Side-chain swaps in a nanobody against a KfrA DNA-binding domain

The starting design is a 119-residue nanobody modelled against the KfrA N-terminal DNA-binding domain-containing protein from Burkholderiales, with all three of its CDR loops on a mostly helical surface. The target sequence may represent just one domain of that protein. Nothing here is measured: the structures are predicted, and every verdict on binding reflects how a computer model scores the interface.

Target sequence: MTNQYPEVLARLRTDISLTVERLHAGTSPSEIANGLLAQGLTTMEIVIVFREATGASIRDLKGFGQWWSERGVTDRDAFDSWAAKAFLQ

Starting nanobody: QVQLVESGGGLVQAGGSLRLSCAASGSIGSVLAQGWYRQAPGKQRELVATILRSGTAIYADSVKGRFTISRDNAKNTVYLQMNSLKPEDTAVYYCRHLDKDNKHYYDYWGQGTQVTVSS

Structure prediction before any mutation:
Amino acid sequence: MTNQYPEVLARLRTDISLTVERLHAGTSPSEIANGLLAQGLTTMEIVIVFREATGASIRDLKGFGQWWSERGVTDRDAFDSWAAKAFLQ
Amino acid sequence: QVQLVESGGGLVQAGGSLRLSCAASGSIGSVLAQGWYRQAPGKQRELVATILRSGTAIYADSVKGRFTISRDNAKNTVYLQMNSLKPEDTAVYYCRHLDKDNKHYYDYWGQGTQVTVSS
């Protein structure tokens, strides 16, 4: 697995751009994350999308997995409250 | 606040080239997306090109291969190089900056610059 990060960013560019616009418009992070999962993105790809769409640091995103599973967000209110404190407010 | 100053528009014959510039000044946060939109008379404003925080560019299908978006971070300026211009590219072109300061999103638009492509 040599460095494929630039290729990943290029592949995700539309998802990143749309996520920027949706977060700006006030769409809940849990709705966005669940939608990206339904589109077939992996958990790592979804974290990358949020990092690029928010400018958040690794520290700010440490809580992403706290209310997250293979099937998506496990507690939407908790996830959204965490996200608001971590990178939206 | 951020102020955007667009330049480089004008009248050009089909097949020609123009380069648009958008200089940003003021309290610039962490830039998430910068780009160009255009609006022709009687039409909705449409995306032309966006450059993301990573430097990755997105283009409308109608301009792919002809237009190139780029930026100069030292001058806080974004450029749109428009080659092989067609009459259908005639529009007012708007610069957009979307940045984030701390946890707040700020969406800035220029006042627009006219591009007219004559046949």

Residues are numbered sequentially along each chain, without an antibody numbering scheme. In CDR1, Leu32 rests on target Ala53. In CDR2, Leu52 lies across target Arg13, Ile16 and Ser17, Thr56 and Ile58 also touch that arginine, and Arg53 pairs with target Glu52. CDR3 sets Arg96 against target Glu21 and gathers Leu98, Tyr105 and Asp107 around target His24, while its Lys100 and Lys103 reach toward the target's C-terminal end.

Every swap is in the nanobody. Each variant is built on, and compared with, the best design so far, called the baseline.

The variant p.Arg53His, in CDR2, is far inferior by the score. In the baseline, Arg53 forms a salt bridge with target Glu52 and lies against target Gly55, although it also comes near the like charge of target Arg51. With histidine, the model cannot place the nanobody confidently. Histidine is shorter and mostly uncharged at neutral pH, so losing the reach and the salt bridge probably costs more than relieving the repulsion gains. The starting design remains the baseline.

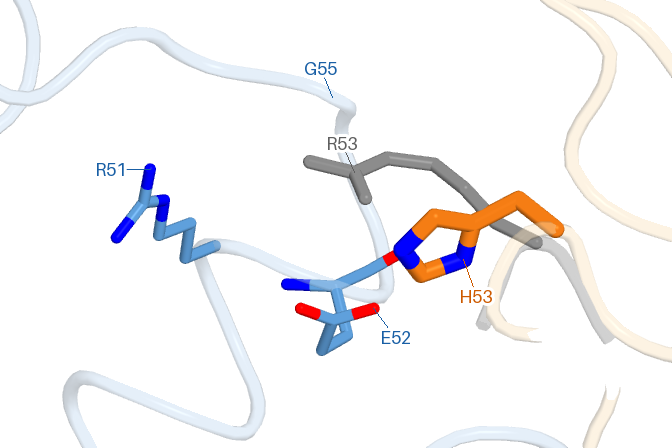
The p.Arg53His variant is laid onto the baseline pose near target Arg51, Glu52 and Gly55, with the old side chain gray, the new one orange and target residues blue. Throughout, dashed lines are the polar contacts of just the one model drawn; the description keeps to bonds found in a majority of the models.

In CDR3, p.Tyr105Met scores as greatly inferior. Tyr105 does two jobs, packing against target His24 and hydrogen bonding to the backbone of target Ala53. Methionine keeps some hydrophobic bulk but has neither a flat ring nor a hydroxyl, and the variant has no reliable pose. Either missing feature could be responsible, and tyrosine stays.

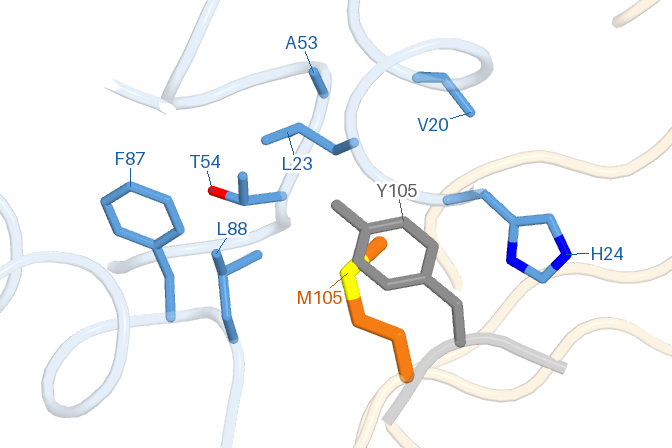
Position 105 with p.Tyr105Met, among target residues including Leu23, His24 and Ala53.

Combining p.Leu32Ile in CDR1 with p.Asp99Ser in CDR3 gives a design that is superior by the score. Where Leu32 touched only Ala53 on the target, Ile32 meets Val20, Ala53 and Thr54. Isoleucine branches closer to the backbone, which may suit this patch of small side chains. Position 99 has no consistent target contact as either aspartate or serine, although removing a charge could influence the loop.

Nearby, the nanobody's Tyr105 gains packing on target Leu23, its Leu98 loses target Val20, and its Lys100 loses a hydrogen bond to the backbone of target Thr54. Because the swaps arrive together, neither can take the credit alone. Both enter the baseline.

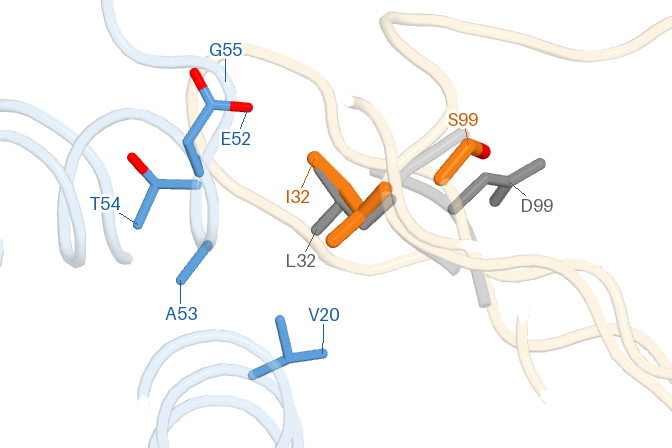
The p.Leu32Ile and p.Asp99Ser variant, shown with target Val20, Ala53, Thr54 and their neighbours.

With p.Leu98Phe, in CDR3, the score marks the design as far inferior. Leu98 packs on target His24 in the baseline, whereas the phenylalanine variant finds no dependable placement. An aromatic ring can stack well on histidine, but only given room and a suitable angle. The likely reading is that this space fits a compact aliphatic side chain better than a larger, rigid ring. Leucine is retained.

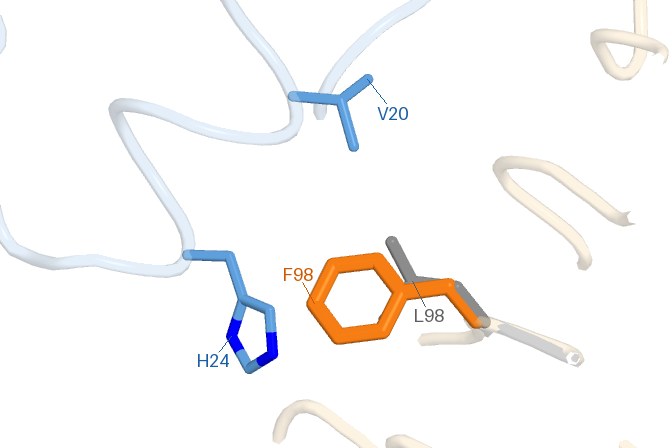
The p.Leu98Phe variant superimposed on the baseline pose, beside target Val20 and His24.

The swap p.Tyr105Phe is also markedly inferior by the score. Tyr105 now packs on target Leu23 and His24 while hydrogen bonding to the backbone of target Ala53. Phenylalanine removes only the hydroxyl, yet the model no longer settles on a pose. A ring alone is therefore not enough, and the polar tip appears to help seat it. The baseline is unchanged.

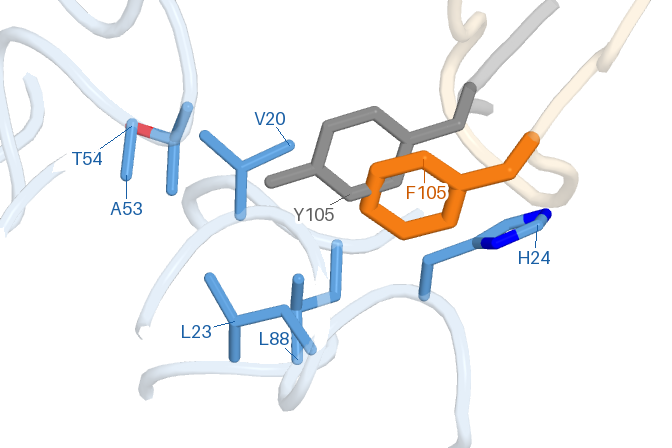
A close view of p.Tyr105Phe, with target Leu23, His24 and Ala53 among the surrounding residues.

In CDR2, p.Ser54Ile yields an inferior score. Ser54 only grazes target Leu9 and Glu52, while isoleucine packs properly against that leucine. An added hydrophobic contact thus fails to improve the design. One possible reason is that a bulky, branched side chain is awkward in this loop, and here it also replaces a hydroxyl next to the target's glutamate. Serine stays.

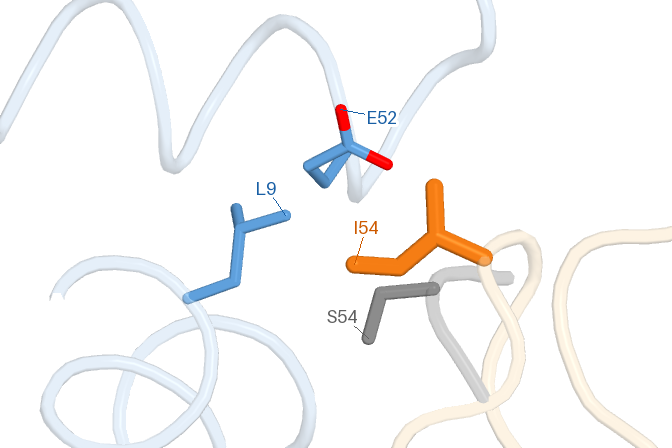
The swap p.Ser54Ile next to target Leu9 and Glu52.

The CDR3 variant p.Lys103Gly is superior by the score. In the current baseline, Lys103 merely brushes target Leu88 and Gln89, and glycine does the same. The visible gain is at the nanobody's Lys100, which acquires a hydrogen bond to the backbone of target Leu88 and packs on target Gln89. Glycine allows backbone angles that other residues resist, so it may let the loop present Lys100 more favorably. Removing one of two nearby positive charges could also help. This variant becomes the baseline.

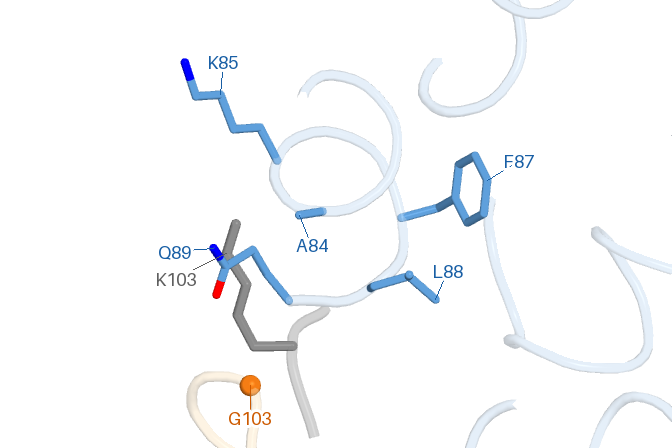
The swap p.Lys103Gly near target Lys85, Phe87, Leu88 and Gln89.

Together, p.Leu98Phe and p.Asp107Ser score as far inferior. Both original CDR3 residues pack on target His24, so the variant enlarges one of the histidine's partners and shrinks another. No trustworthy pose results. Phenylalanine at 98 did the same without a companion on the previous baseline, so the outcome says little about serine at 107. Neither swap is kept.

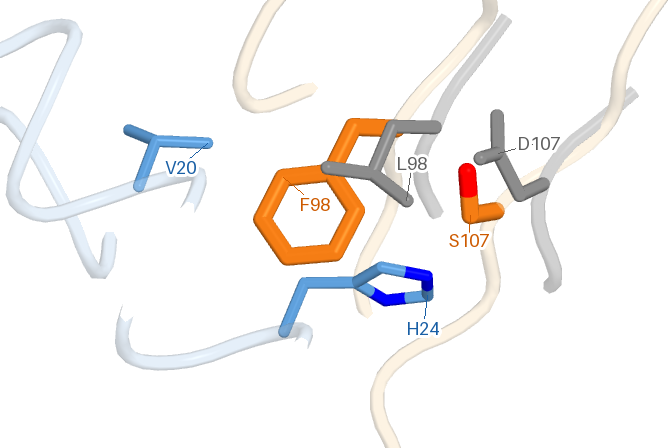
The p.Leu98Phe and p.Asp107Ser variant beside target Val20 and His24.

Pairing p.Ser54Thr with p.Asp107Ser proves inferior by the score. In this baseline, Ser54 hydrogen bonds to target Glu52. Threonine keeps that bond and adds packing on the glutamate, and Ser107 still touches target His24 as the aspartate did.

The rest of the interface shifts. The nanobody's Lys100 trades its hydrogen bond to the backbone of target Leu88 for bonds to the backbones of target Phe87 and Gln89, and its Gly103 forms a backbone-to-backbone bond with target Leu88. In CDR2, Arg53 loses target Gly55 and Ile58 loses target Ile16. Threonine, like isoleucine, branches near the backbone and might disturb CDR2, but the two swaps cannot be separated here. Both are dropped.

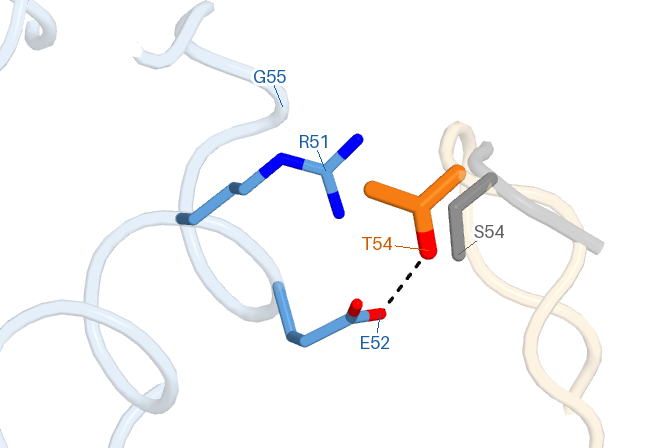
Position 54 with p.Ser54Thr, near target Arg51, Glu52 and Gly55.

A variant carrying p.Ser54Thr and p.Leu98Phe is greatly inferior by the score. The baseline's hydrogen bond from Ser54 to target Glu52 and its packing of Leu98 on target His24 give way to an uncertain placement. Threonine at 54 was compatible with a defined pose in the preceding variant, so suspicion falls mainly on the phenylalanine. The baseline stands.

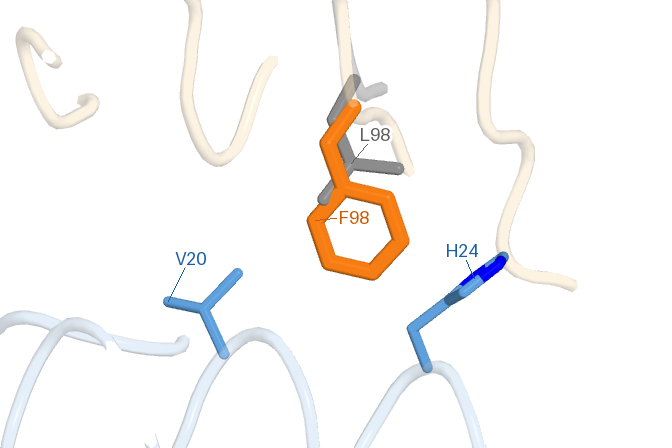
The p.Leu98Phe site of this double variant, with target Val20 and His24.

Applied alone to the present baseline, p.Leu98Phe again scores as far inferior. Leucine's contact with target His24 is lost along with any confident docking of the nanobody. This isolates the swap: phenylalanine is enough to cause the drop, and having glycine at 103 does not make the loop tolerate it. Leu98 stays.

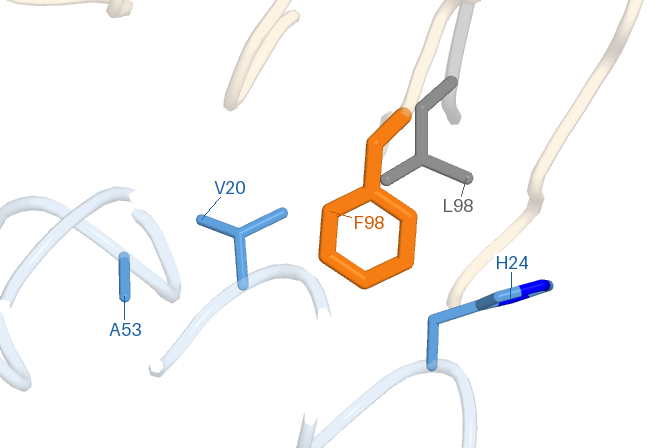
The single swap p.Leu98Phe near target Val20, His24 and Ala53.

For p.His104Lys with p.Asp107Ser, both in CDR3, the score is heavily inferior. His104 makes no consistent target contact, Asp107 lies against target His24, and the variant has no well-defined pose. Serine at 107 kept that histidine contact in an earlier variant, which points toward the lysine or the combination. Together the swaps make CDR3 more positive and may alter its shape, but the contacts do not establish a cause. Neither is carried forward.

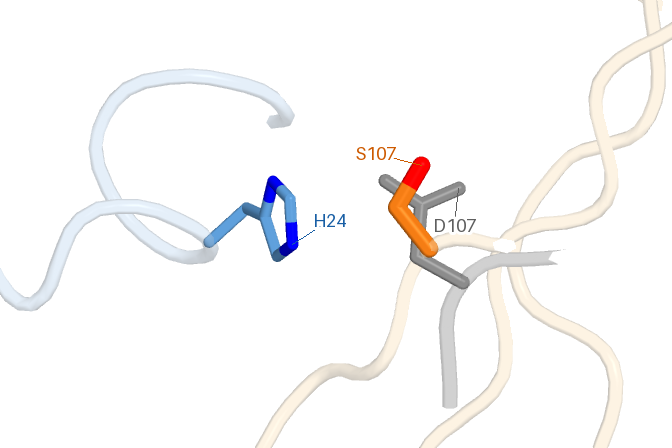
The p.Asp107Ser site beside target His24.

The swap p.Tyr105Ser leaves the design far inferior by the score. In this baseline Tyr105 packs on target Leu23 and His24, whereas serine makes no lasting contact with the target. The nanobody's Lys100 also loses its bond to the backbone of target Leu88 and its packing on target Gln89. Serine offers a hydroxyl without the ring or the reach. Taken with methionine and phenylalanine, this suggests that the position needs the whole tyrosine, which may also brace the loop. Tyr105 is kept.

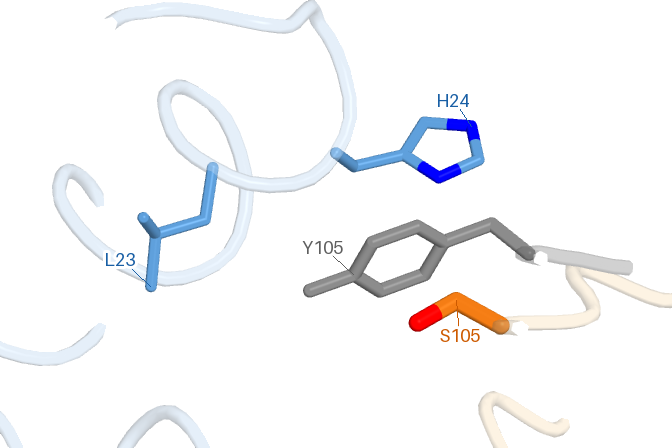
The swap p.Tyr105Ser opposite target Leu23 and His24.

The CDR3 pair p.Leu98Phe and p.Asp101Leu comes out far inferior by the score. Leu98 packs on target His24, while Asp101 has no regular partner on the target. The model cannot position the variant with confidence, just as with phenylalanine alone. Making position 101 hydrophobic brings no rescue, and its own effect remains hidden. Both swaps are discarded.

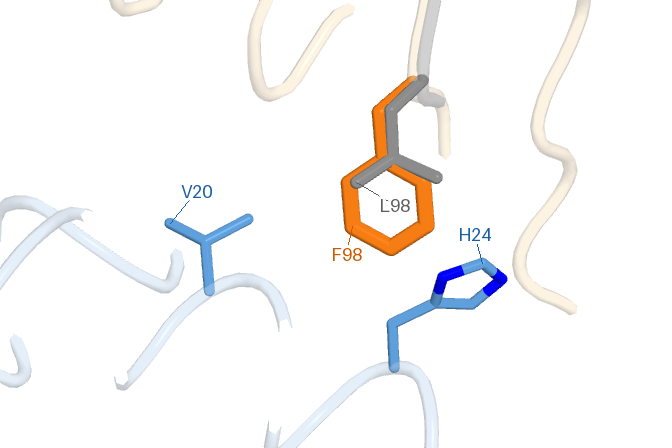
The p.Leu98Phe site near target Val20 and His24, with the variant overlaid on the baseline pose.

When p.Leu98Phe is joined by p.His104Lys, the result is again much inferior by the score. Of the two original residues, only Leu98 steadily touches the target, at His24, and the variant has no reliable pose. The phenylalanine suffices to account for this, so it cannot settle whether lysine at 104 is harmful by itself. The baseline holds.

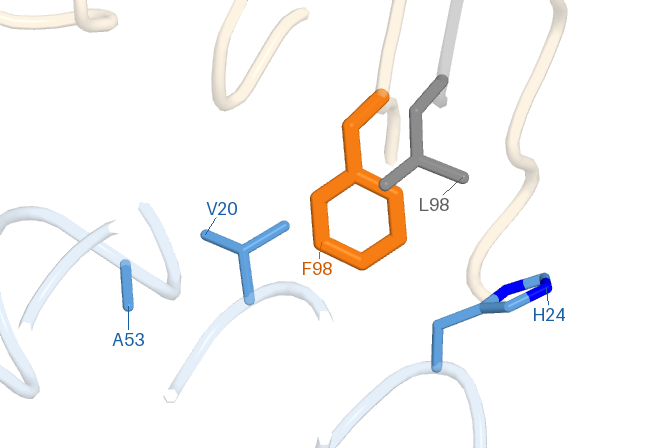
A view of p.Leu98Phe in this pairing, with target Val20, His24 and Ala53.

The score rates p.Lys100Thr, in CDR3, as far inferior. Lys100 hydrogen bonds to the backbone of target Leu88 and packs on both Leu88 and Gln89 of the target. Threonine retains only the packing on Leu88, and a new contact between the nanobody's Tyr105 and that leucine does not compensate. Lysine's long, flexible chain can lie along a surface while its amino group reaches a backbone carbonyl, and threonine is probably too short to do both. Lysine stays.

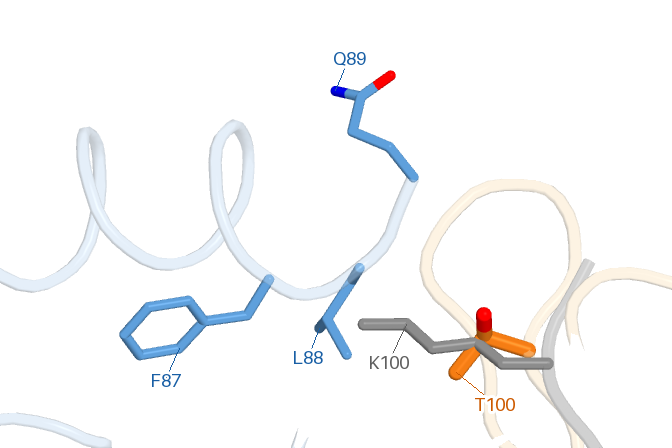
The swap p.Lys100Thr beside target Phe87, Leu88 and Gln89.

The variant p.Leu98Gln scores as sharply inferior. It replaces the leucine on target His24 with a polar side chain of broadly similar size, and the placement becomes uncertain. Bulk alone therefore seems not to explain this position. With both phenylalanine and glutamine disfavored, the site appears to want leucine's shape as well as its nonpolar surface. Leucine is retained.

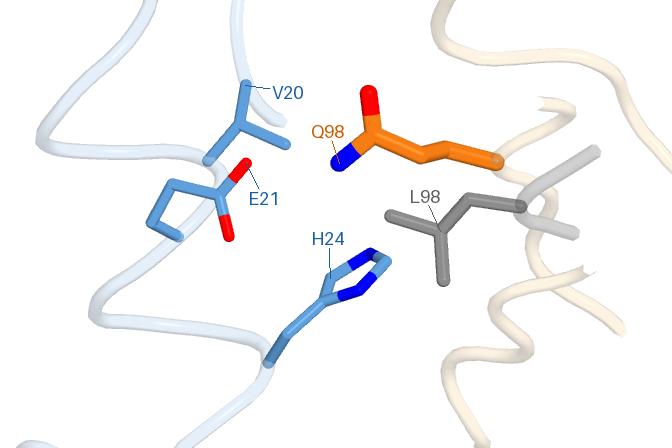
The swap p.Leu98Gln near target Val20, Glu21 and His24.

With p.Tyr59Glu in CDR2 and p.Arg96His in CDR3, the design is far inferior by the score. In the baseline, the backbone of Tyr59 hydrogen bonds to target Arg13, and Arg96 forms a salt bridge with target Glu21. The variant yields no confident arrangement. A backbone bond could in principle survive a side-chain swap, whereas histidine is a poor substitute in a salt bridge. That makes position 96 the likelier cause, although neither swap is tested alone. Both are set aside.

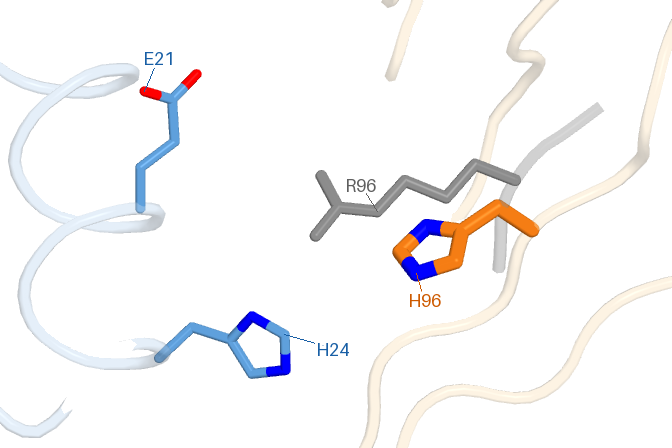
The p.Arg96His site with target Glu21 and His24.

In CDR1, p.Ile32Val is essentially level with the baseline by the score. Ile32 here packs on target Thr54, while valine, one carbon smaller, only skims target Val20 and Ala53. The lighter contact has no clear predicted cost, suggesting some latitude between these two branched side chains. Isoleucine remains in place.

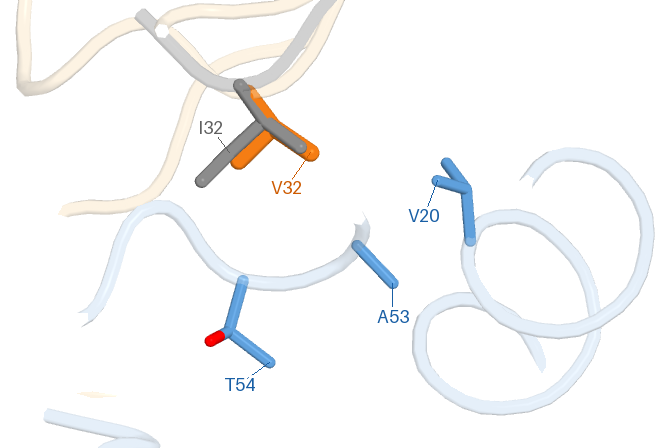
The swap p.Ile32Val near target Val20, Ala53 and Thr54.

The best design overall carries p.Leu32Ile, p.Asp99Ser and p.Lys103Gly. It is far superior to the starting design by the score, and its predicted interface is moderately confident.

Final nanobody: QVQLVESGGGLVQAGGSLRLSCAASGSIGSVIAQGWYRQAPGKQRELVATILRSGTAIYADSVKGRFTISRDNAKNTVYLQMNSLKPEDTAVYYCRHLSKDNGHYYDYWGQGTQVTVSS

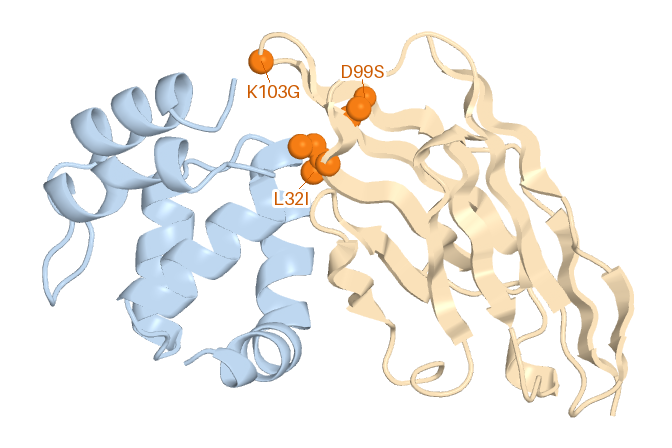
The final complex, with the target pale blue, the nanobody pale orange and the side chains that differ from the start as orange spheres.

In this model, CDR2 sits somewhat differently than at the start. Its Ile58 covers target Arg13, Ile16 and Ser17, its Leu52, Ser54 and Thr56 gather at target Glu52, and its Arg53 rests on target Gly55 without the original salt bridge. Framework Asp61 pairs with target Arg13, although framework Lys64 brings a like charge close by.

The predictions favor a binder that grips the target's Leu23 and His24 region with a compact, nonpolar leucine at 98 and a full tyrosine at 105, and that reaches target Leu88 and Gln89 with a long lysine at 100. Beside that lysine, glycine at 103 is preferred to a second lysine. Arginine is favored at 53, and probably at 96 opposite target Glu21, with a small serine at 54 near target Glu52 and either isoleucine or valine at 32. Serine at 99 and aspartate at 107 belong to the best design, but their separate contributions are unknown. The changes to avoid, by these predictions, are phenylalanine or glutamine at 98, methionine, phenylalanine or serine at 105, threonine at 100, histidine at 53 and isoleucine at 54.